Target: copper amine oxidase N-terminal domain-containing protein from Paenibacillus sp. N3.4 (the sequence may be one domain of it): MAKAETIQLDLLTNDSLKSPEGVTLVPLRKVAEGLGYEVKWITSEFAAELNKGAEWTNVIVGKNAYFYGKLAPITLEAAPVIQNESLYVPLTFVSDILHADVRNGDSGDIHIEKLK

Starting binder, a 66-residue minibinder and the first template: MSERTRELYDRVFNAIIAEDRTEMRRVLREMGYPVDAPEGSPEGEAQLRAAVRAVTERNRRDLAAQ

Modelled complex:
């Protein structure tokens, strides 16, 4: 019996990028909207704001400092970056900030699952 | 920065976040960037890439000047 409802999202291999350092980068909008977040650009902060119910986080382009609620910011493997005319974040943003389960598939695809 | 300029940045970066390349081109053209080559052509994609890079750097400079 399913006890908890989850949202599932899969990213294809060509949805992601690798930085020169080998960091997997994923498109923010596709991940955030696929997990039920509303995304809004805040020009004065040079940032994207994500909201889902009581969950809030902020993604500042070029700044490797990520927020979870009111806690001190967390440093990940890369700053958010605009590349290929899209906004990218490290894959660990999805696991460490959005608290989703992330699993790499055999073909390089990415499987994401988050409790509702 | 002026209210008009902030509105243009809002529109173009929302289009970037949405990966809405047609809207990107529309706003970038309004901002004066050359983006008239056909969508999907090598030239059109190169124009969009260059315009997005330029507007991103321009926005960063405008914010730093405040």
């Amino acid at each position: 019996m399913a006890k908890a409802e989850t949202i599932q999202l899969d990213l294809l291999t060509n949805d992601s990028l690798k930085s020169p350092e080998g960091v997997t980068l994923v498109p923010l909008r596709k991940v955030a909207e696929g997990l039920g977040y509303e995304v809004k650009w805040i020009t004065s902060e040079f940032a994207a704001e994500l909201n889902k119910g009581a969950e809030w986080t902020n993604v500042i382009v070029g700044k490797n400092a990520y927020f979870y609620g009111k806690l001190a910011p967390i440093t990940l493997e890369a700053a958010p970056v605009i590349q290929n005319e899209s906004l990218y974040v490290p894959l660990t943003f999805v696991s460490d900030i959005l608290h989703a389960d992330v699993r790499n598939g055999d073909s390089g695809d990415i499987h994401i699952e988050k409790l509702k | 920065m002026s209210e008009r300029t902030r509105e243009l940045y809002d529109r173009v970066f929302n289009a970037i976040i949405a990966e809405d390349r047609t809207e990107m081109r529309r706003v970038l053209r309004e901002m004066g960037y050359p983006v008239d080559a056909p969508e999907g052509s090598p030239e059109g994609e190169a124009q969009l890439r260059a315009a997005v890079r330029a507007v991103t750097e321009r926005n960063r400079r405008d914010l730093a000047a405040q």

Structures and effects alike are computed, not measured: each effect comes from setting a mutant's predicted interface against the template's.

## Mutant 1: L63Y

Near the end of the binder's helix 3, Leu63 packs against Ser44 and Phe46 of the target. What happens when a larger, aromatic side chain with a hydroxyl takes its place?

Result: predicted binding is unchanged, and the template stays as it is. Tyr63 rests on target Thr43 and Ser44 but gives up Phe46. Binder Arg6 and Tyr9 also lose their packing on Thr43. A plausible reading is that new contacts and lost ones roughly cancel.

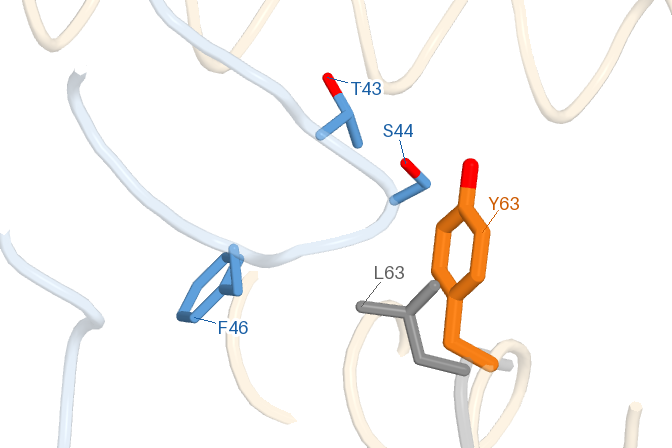
Close-up of L63Y, with the old side chain in gray, the new one in orange and target residues Thr43, Ser44 and Phe46 in blue. Only one of the repeated predictions is pictured each time, with dashes for its possible hydrogen bonds; a bond that most other predictions lack is treated as absent in the text.

## Mutant 2: I17L

Ile17, in the binder's helix 1, packs on target Arg29, Val39 and Trp41, and its backbone hydrogen-bonds to Arg29. Does it matter if the same number of carbons is branched differently?

Result: the mutant is expected to bind about as well as the template, which is kept. Leu17 still touches Arg29 and Trp41, and swaps Val39 for Ala48 and Leu87. Two hydrogen bonds elsewhere disappear, from binder Asp10 and Asn14. The likely reason for the small effect is that one greasy side chain replaces another of equal size.

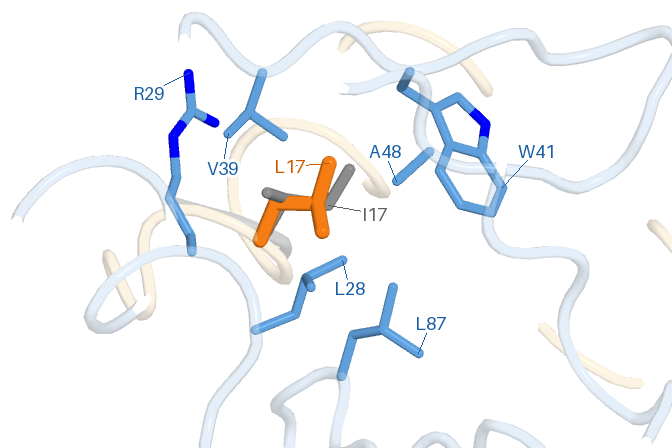
Close-up of I17L beside target residues Arg29, Val39, Trp41, Ala48 and Leu87.

## Mutant 3: R60L

Binder Arg60, in helix 3, lies against target Phe46 and makes no salt bridge. Is its positive charge worth anything here?

Result: predicted binding is unchanged, so the template stands. Leu60 packs on the same Phe46. The charge seems to have no partner to lose, and either side chain can cover the aromatic ring.

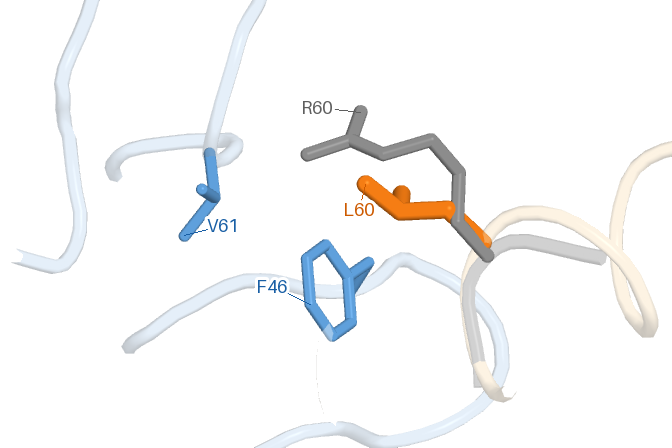
Close-up of R60L with target residues Phe46 and Val61.

## Mutant 4: M24Q and T56V

Two mutations arrive together. Met24, in the binder's helix 2, packs on target Glu85, while Thr56, in helix 3, only grazes target Phe46 and Ile82. What if the first becomes polar and the second greasy?

Result: predicted binding is improved, and this double mutant becomes the template. Gln24 now hydrogen-bonds through its side chain to the backbone of Glu85, and Val56 packs on Ile82. Both changes suit their surroundings, polar beside polar and greasy beside greasy, but the pair was never split, so neither can claim the gain.

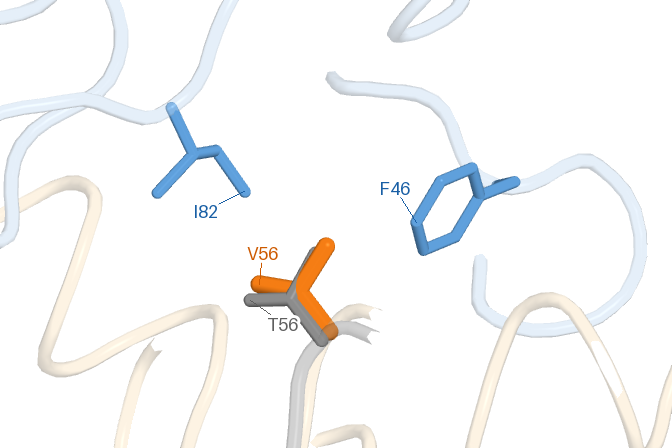
Close-up of T56V with target residues Phe46 and Ile82.

## Mutant 5: L63G

Back to binder Leu63, on target Ser44 and Phe46. Tyrosine was tolerated here; what if the side chain is removed altogether?

Result: the mutant is expected to be a weaker binder, and the template is retained. Gly63 has no lasting contact with the target, and two contacts to Thr43 go as well, from binder Arg6 and the backbone of Asp10. Probably the position needs some side chain to cover the surface, which both leucine and tyrosine supply.

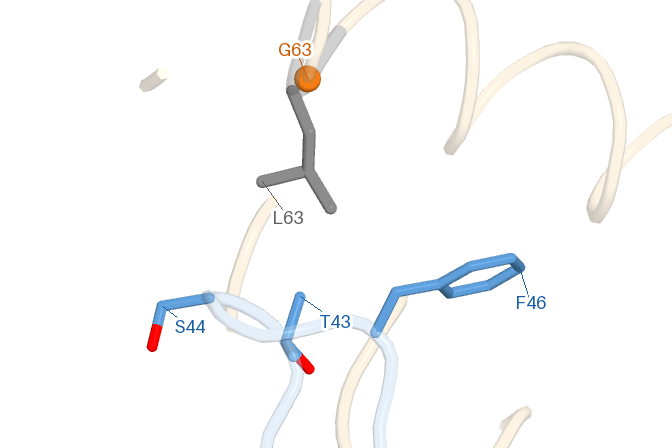
Close-up of L63G with target residues Thr43, Ser44 and Phe46.

## Mutant 6: R49N and V56W

Both mutations fall in the binder's helix 3. Arg49 makes only slight contact with target Glu85; Val56, now part of the template, packs on Ile82. Could a much bigger aromatic at 56 gain more surface?

Result: predicted binding is greatly reduced, and the template does not change. The model finds no reliable placement for either new residue, so there are no contacts to interpret. Tryptophan may be too bulky for the space valine fills, but R49N came with it and the blame cannot be divided.

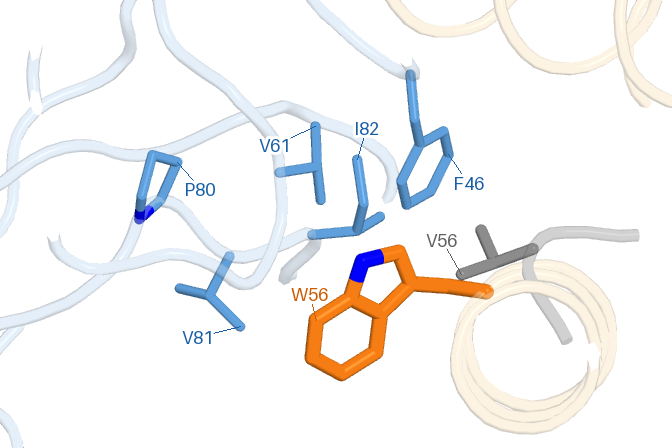
Close-up of V56W with target residues Phe46, Val61, Pro80, Val81 and Ile82.

## Mutant 7: L48F and V52L

Leu48 and Val52, in the binder's helix 3, both pack on target Glu85. Does enlarging both greasy side chains strengthen that patch?

Result: this is expected to be a far weaker binder, and the template holds. Neither Phe48 nor Leu52 is placed with confidence. Added bulk may fit poorly, though the two mutations were not tested apart.

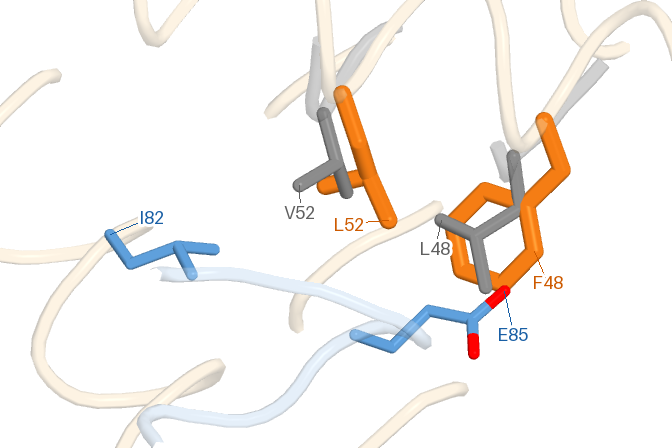
Close-up of V52L and L48F with target residues Ile82 and Glu85.

## Mutant 8: R6M and I17M

In helix 1 of the binder, Arg6 packs on target Thr43, and Ile17 on Arg29, Val39 and Trp41. What do two flexible methionines do?

Result: no real change in predicted binding, and the template carries on. Met6 adds Ser44 to its contacts and Met17 adds Leu87, while Asp10 and Asn14 of the binder each lose a hydrogen bond. As with I17L, an uncharged, greasy side chain at 17 seems to be enough.

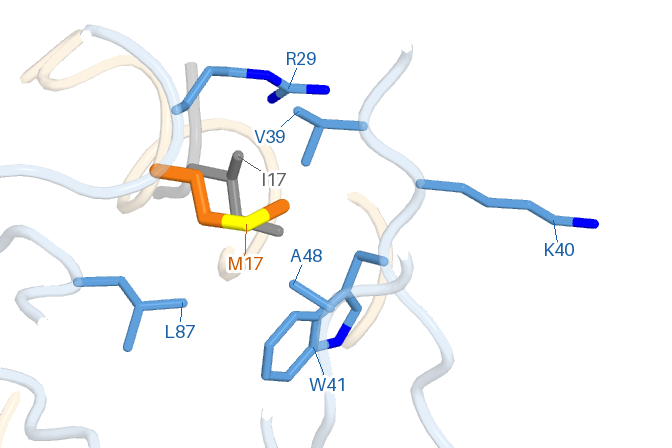
Close-up of I17M with target residues Arg29, Val39, Lys40, Trp41, Ala48 and Leu87.

## Mutant 9: R6V

Binder Arg6 again, still packed on target Thr43. What if it becomes a short, uncharged valine, with position 17 left alone?

Result: predicted binding is improved, and R6V enters the template. Yet Val6 makes less contact with Thr43 than arginine did. The contacts do not explain the gain, and losing the charge is not a sufficient account, since R6M, paired with I17M, brought no such benefit.

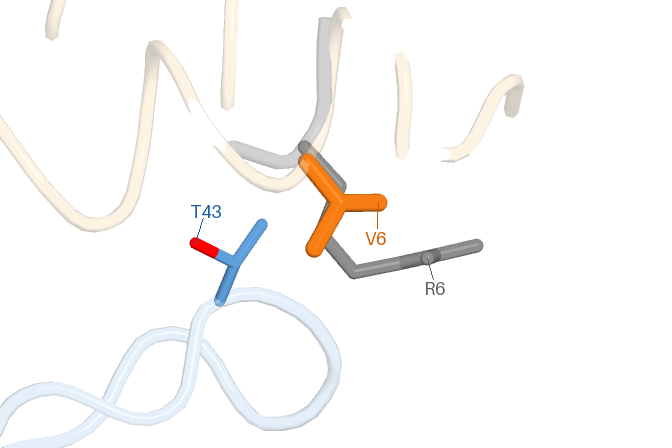
Close-up of R6V with target residue Thr43.

## Mutant 10: F13E

Phe13, in the binder's helix 1, packs on target Trp41, Phe46 and Ile82. Can a negative charge live among those neighbors?

Result: predicted binding is greatly reduced, and the template is untouched. Glu13 has no trustworthy position in the model. The likely reason is that a charged side chain is poorly suited to such greasy company.

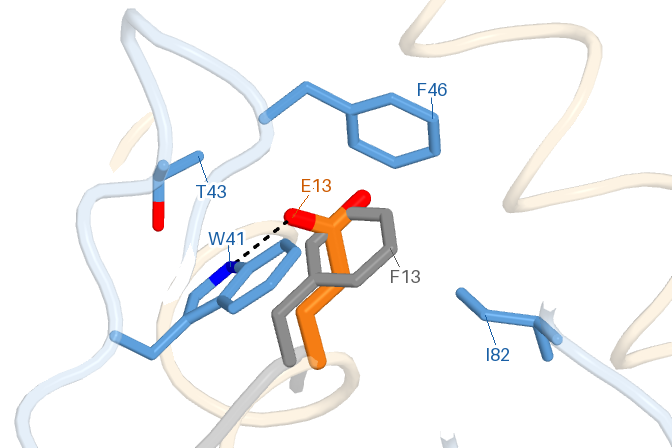
Close-up of F13E with target residues Trp41, Thr43, Phe46 and Ile82.

## Mutant 11: N59L

Binder Asn59, in helix 3, packs on target Phe46 without a hydrogen bond. Would a greasy side chain use the spot better?

Result: the mutant is expected to be a stronger binder, and it becomes the template. Leu59 reaches Trp41 and Thr43 as well as Phe46, although binder Phe13 lets go of Phe46. Greasy leucine probably suits the two aromatic residues better than polar asparagine.

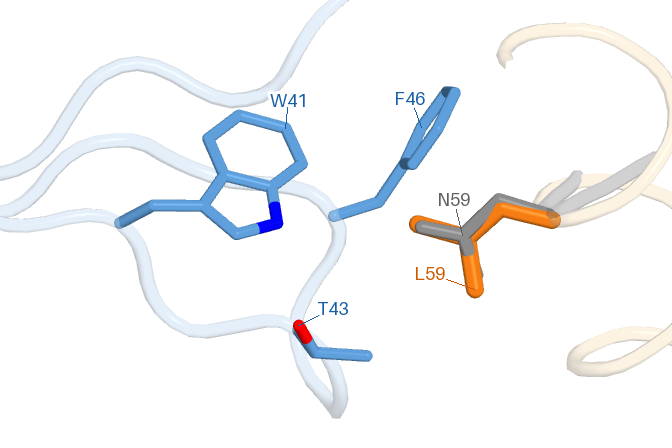
Close-up of N59L with target residues Trp41, Thr43 and Phe46.

## Mutant 12: L59E

Leu59 now touches target Trp41, Thr43 and Phe46. If glutamate sits in the same place, is the reach enough?

Result: predicted binding falls a long way, and the template keeps Leu59. Glu59 still packs on all three residues and even gains a hydrogen bond to Trp41. Contact alone is evidently not sufficient; a negative charge against this largely greasy surface is the probable cost.

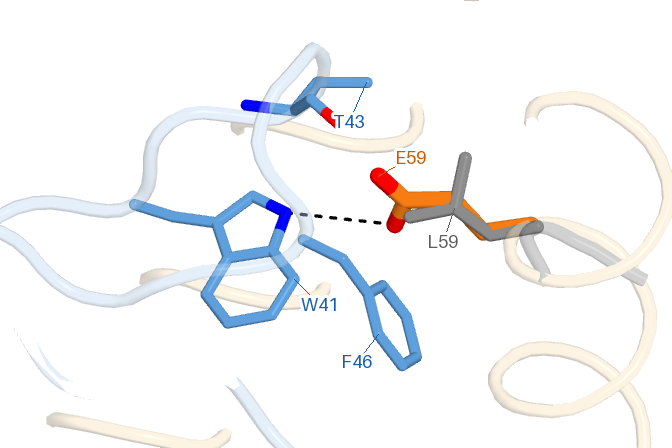
Close-up of L59E with target residues Trp41, Thr43 and Phe46.

## Mutant 13: L48Q

Binder Leu48 packs on target Glu85, an acidic residue. Would a polar, uncharged side chain serve better?

Result: predicted binding is unchanged, and the template remains. Gln48 hardly meets Glu85, but binder Arg21 now forms a salt bridge with it and Arg49 packs on it. Arg21 gives up its hydrogen bond to the backbone of target Asn84. These shifts may offset one another.

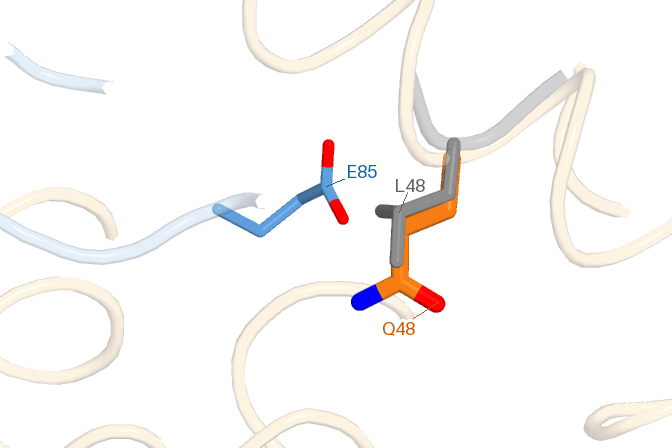
Close-up of L48Q with target residue Glu85.

## Mutant 14: R60I

Arg60 of the binder still lies on target Phe46. Leucine made no difference here earlier; does isoleucine?

Result: the mutant is expected to bind about as well as the template, which stays. Ile60 keeps Phe46, while binder Ile16 loses Ile82 and Leu59 loses Trp41. As before, covering Phe46 seems to matter more than how it is covered.

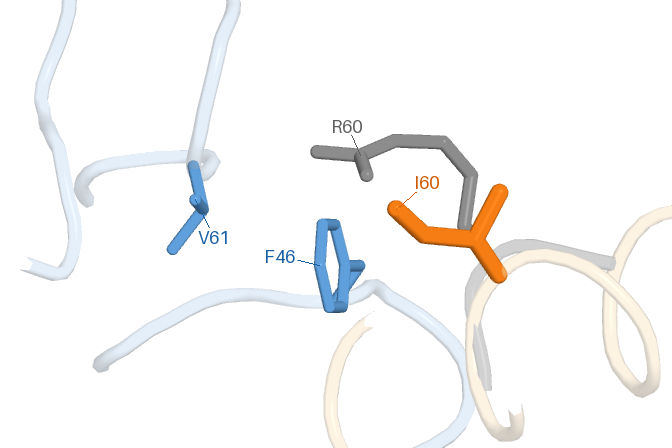
Close-up of R60I with target residues Phe46 and Val61.

## Mutant 15: F13I and V56K

Phe13 packs on target Trp41 and Ile82, and Val56 on Ile82. What if one loses its ring while the other gains a positive charge?

Result: a far weaker binder is expected, and neither mutation is kept. The model places neither residue confidently. Lysine's charge looks ill-suited beside Ile82, and isoleucine cannot supply an aromatic ring, but the shares of the loss are unknown.

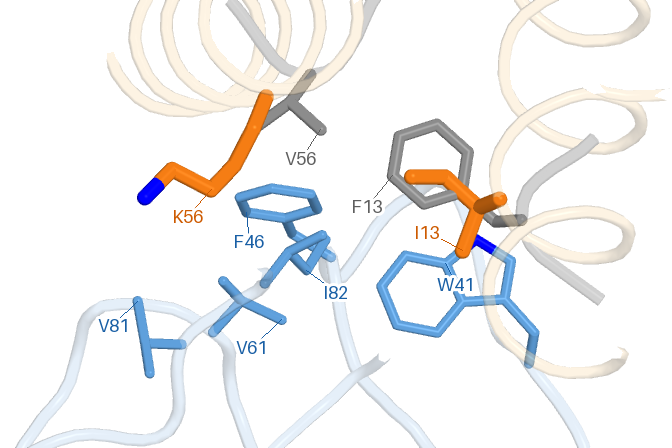
Close-up of F13I and V56K with target residues Trp41, Phe46, Val61, Val81 and Ile82.

## Mutant 16: F13W

Phe13 still touches target Trp41 and Ile82. If a ring is useful here, is a larger one as good?

Result: predicted binding is greatly reduced, and the template keeps Phe13. Trp13 packs on Trp41 and Phe46 but loses Ile82; binder Asn14 loses its hydrogen bond to the Trp41 backbone, and Leu59 loses Trp41. Tryptophan's extra size probably disturbs the neighboring contacts.

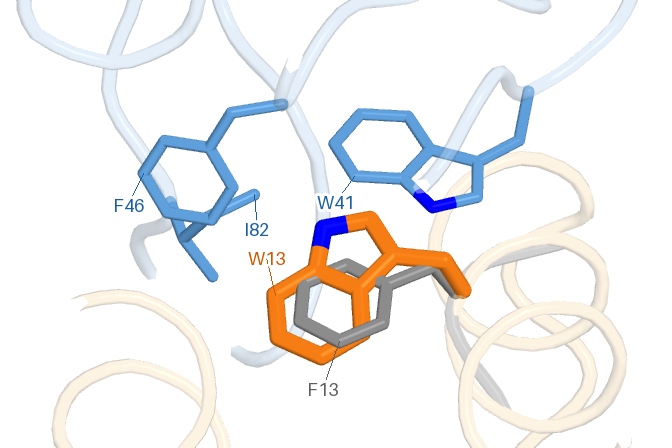
Close-up of F13W with target residues Trp41, Phe46 and Ile82.

## What this target wants from a binder

The best design is the last template, carrying R6V, M24Q, T56V and N59L, and it is predicted to bind far better than the start: MSERTVELYDRVFNAIIAEDRTEQRRVLREMGYPVDAPEGSPEGEAQLRAAVRAVVERLRRDLAAQ

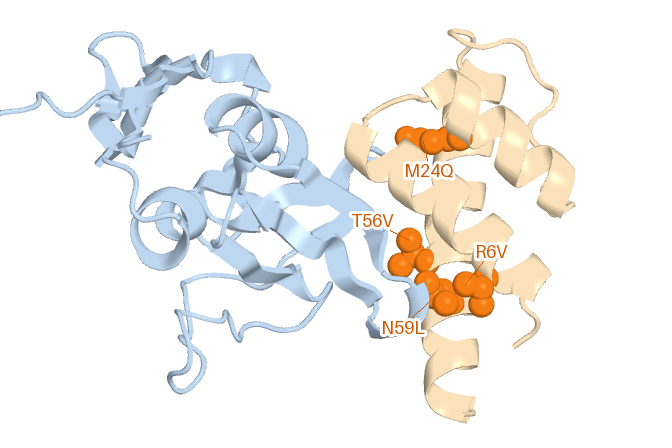
The whole final complex, target in pale blue and binder in pale orange, with the side chains that differ from the start as orange spheres.

The predictions favor a greasy core against target Trp41, Phe46 and Ile82. Binder position 13 is the strictest: keep phenylalanine, since glutamate and tryptophan each cost a great deal, as did isoleucine in a pair. Position 59 wants leucine, with asparagine weaker and glutamate far weaker.

Around that core there is more freedom. Position 17 accepts isoleucine or leucine, and methionine in a pair. Position 60 accepts arginine, leucine or isoleucine. Position 63 takes leucine or tyrosine, but not glycine. Valine is favored over arginine at 6, for reasons the contacts leave open.

Near target Glu85, leucine and glutamine do equally well at 48. Glutamine at 24 and valine at 56 look favorable, but only as a pair. Avoid negative charge at 13 and 59, and be wary of tryptophan or lysine at 56 and of extra bulk at 48 and 52 together, where the evidence comes only from paired mutations.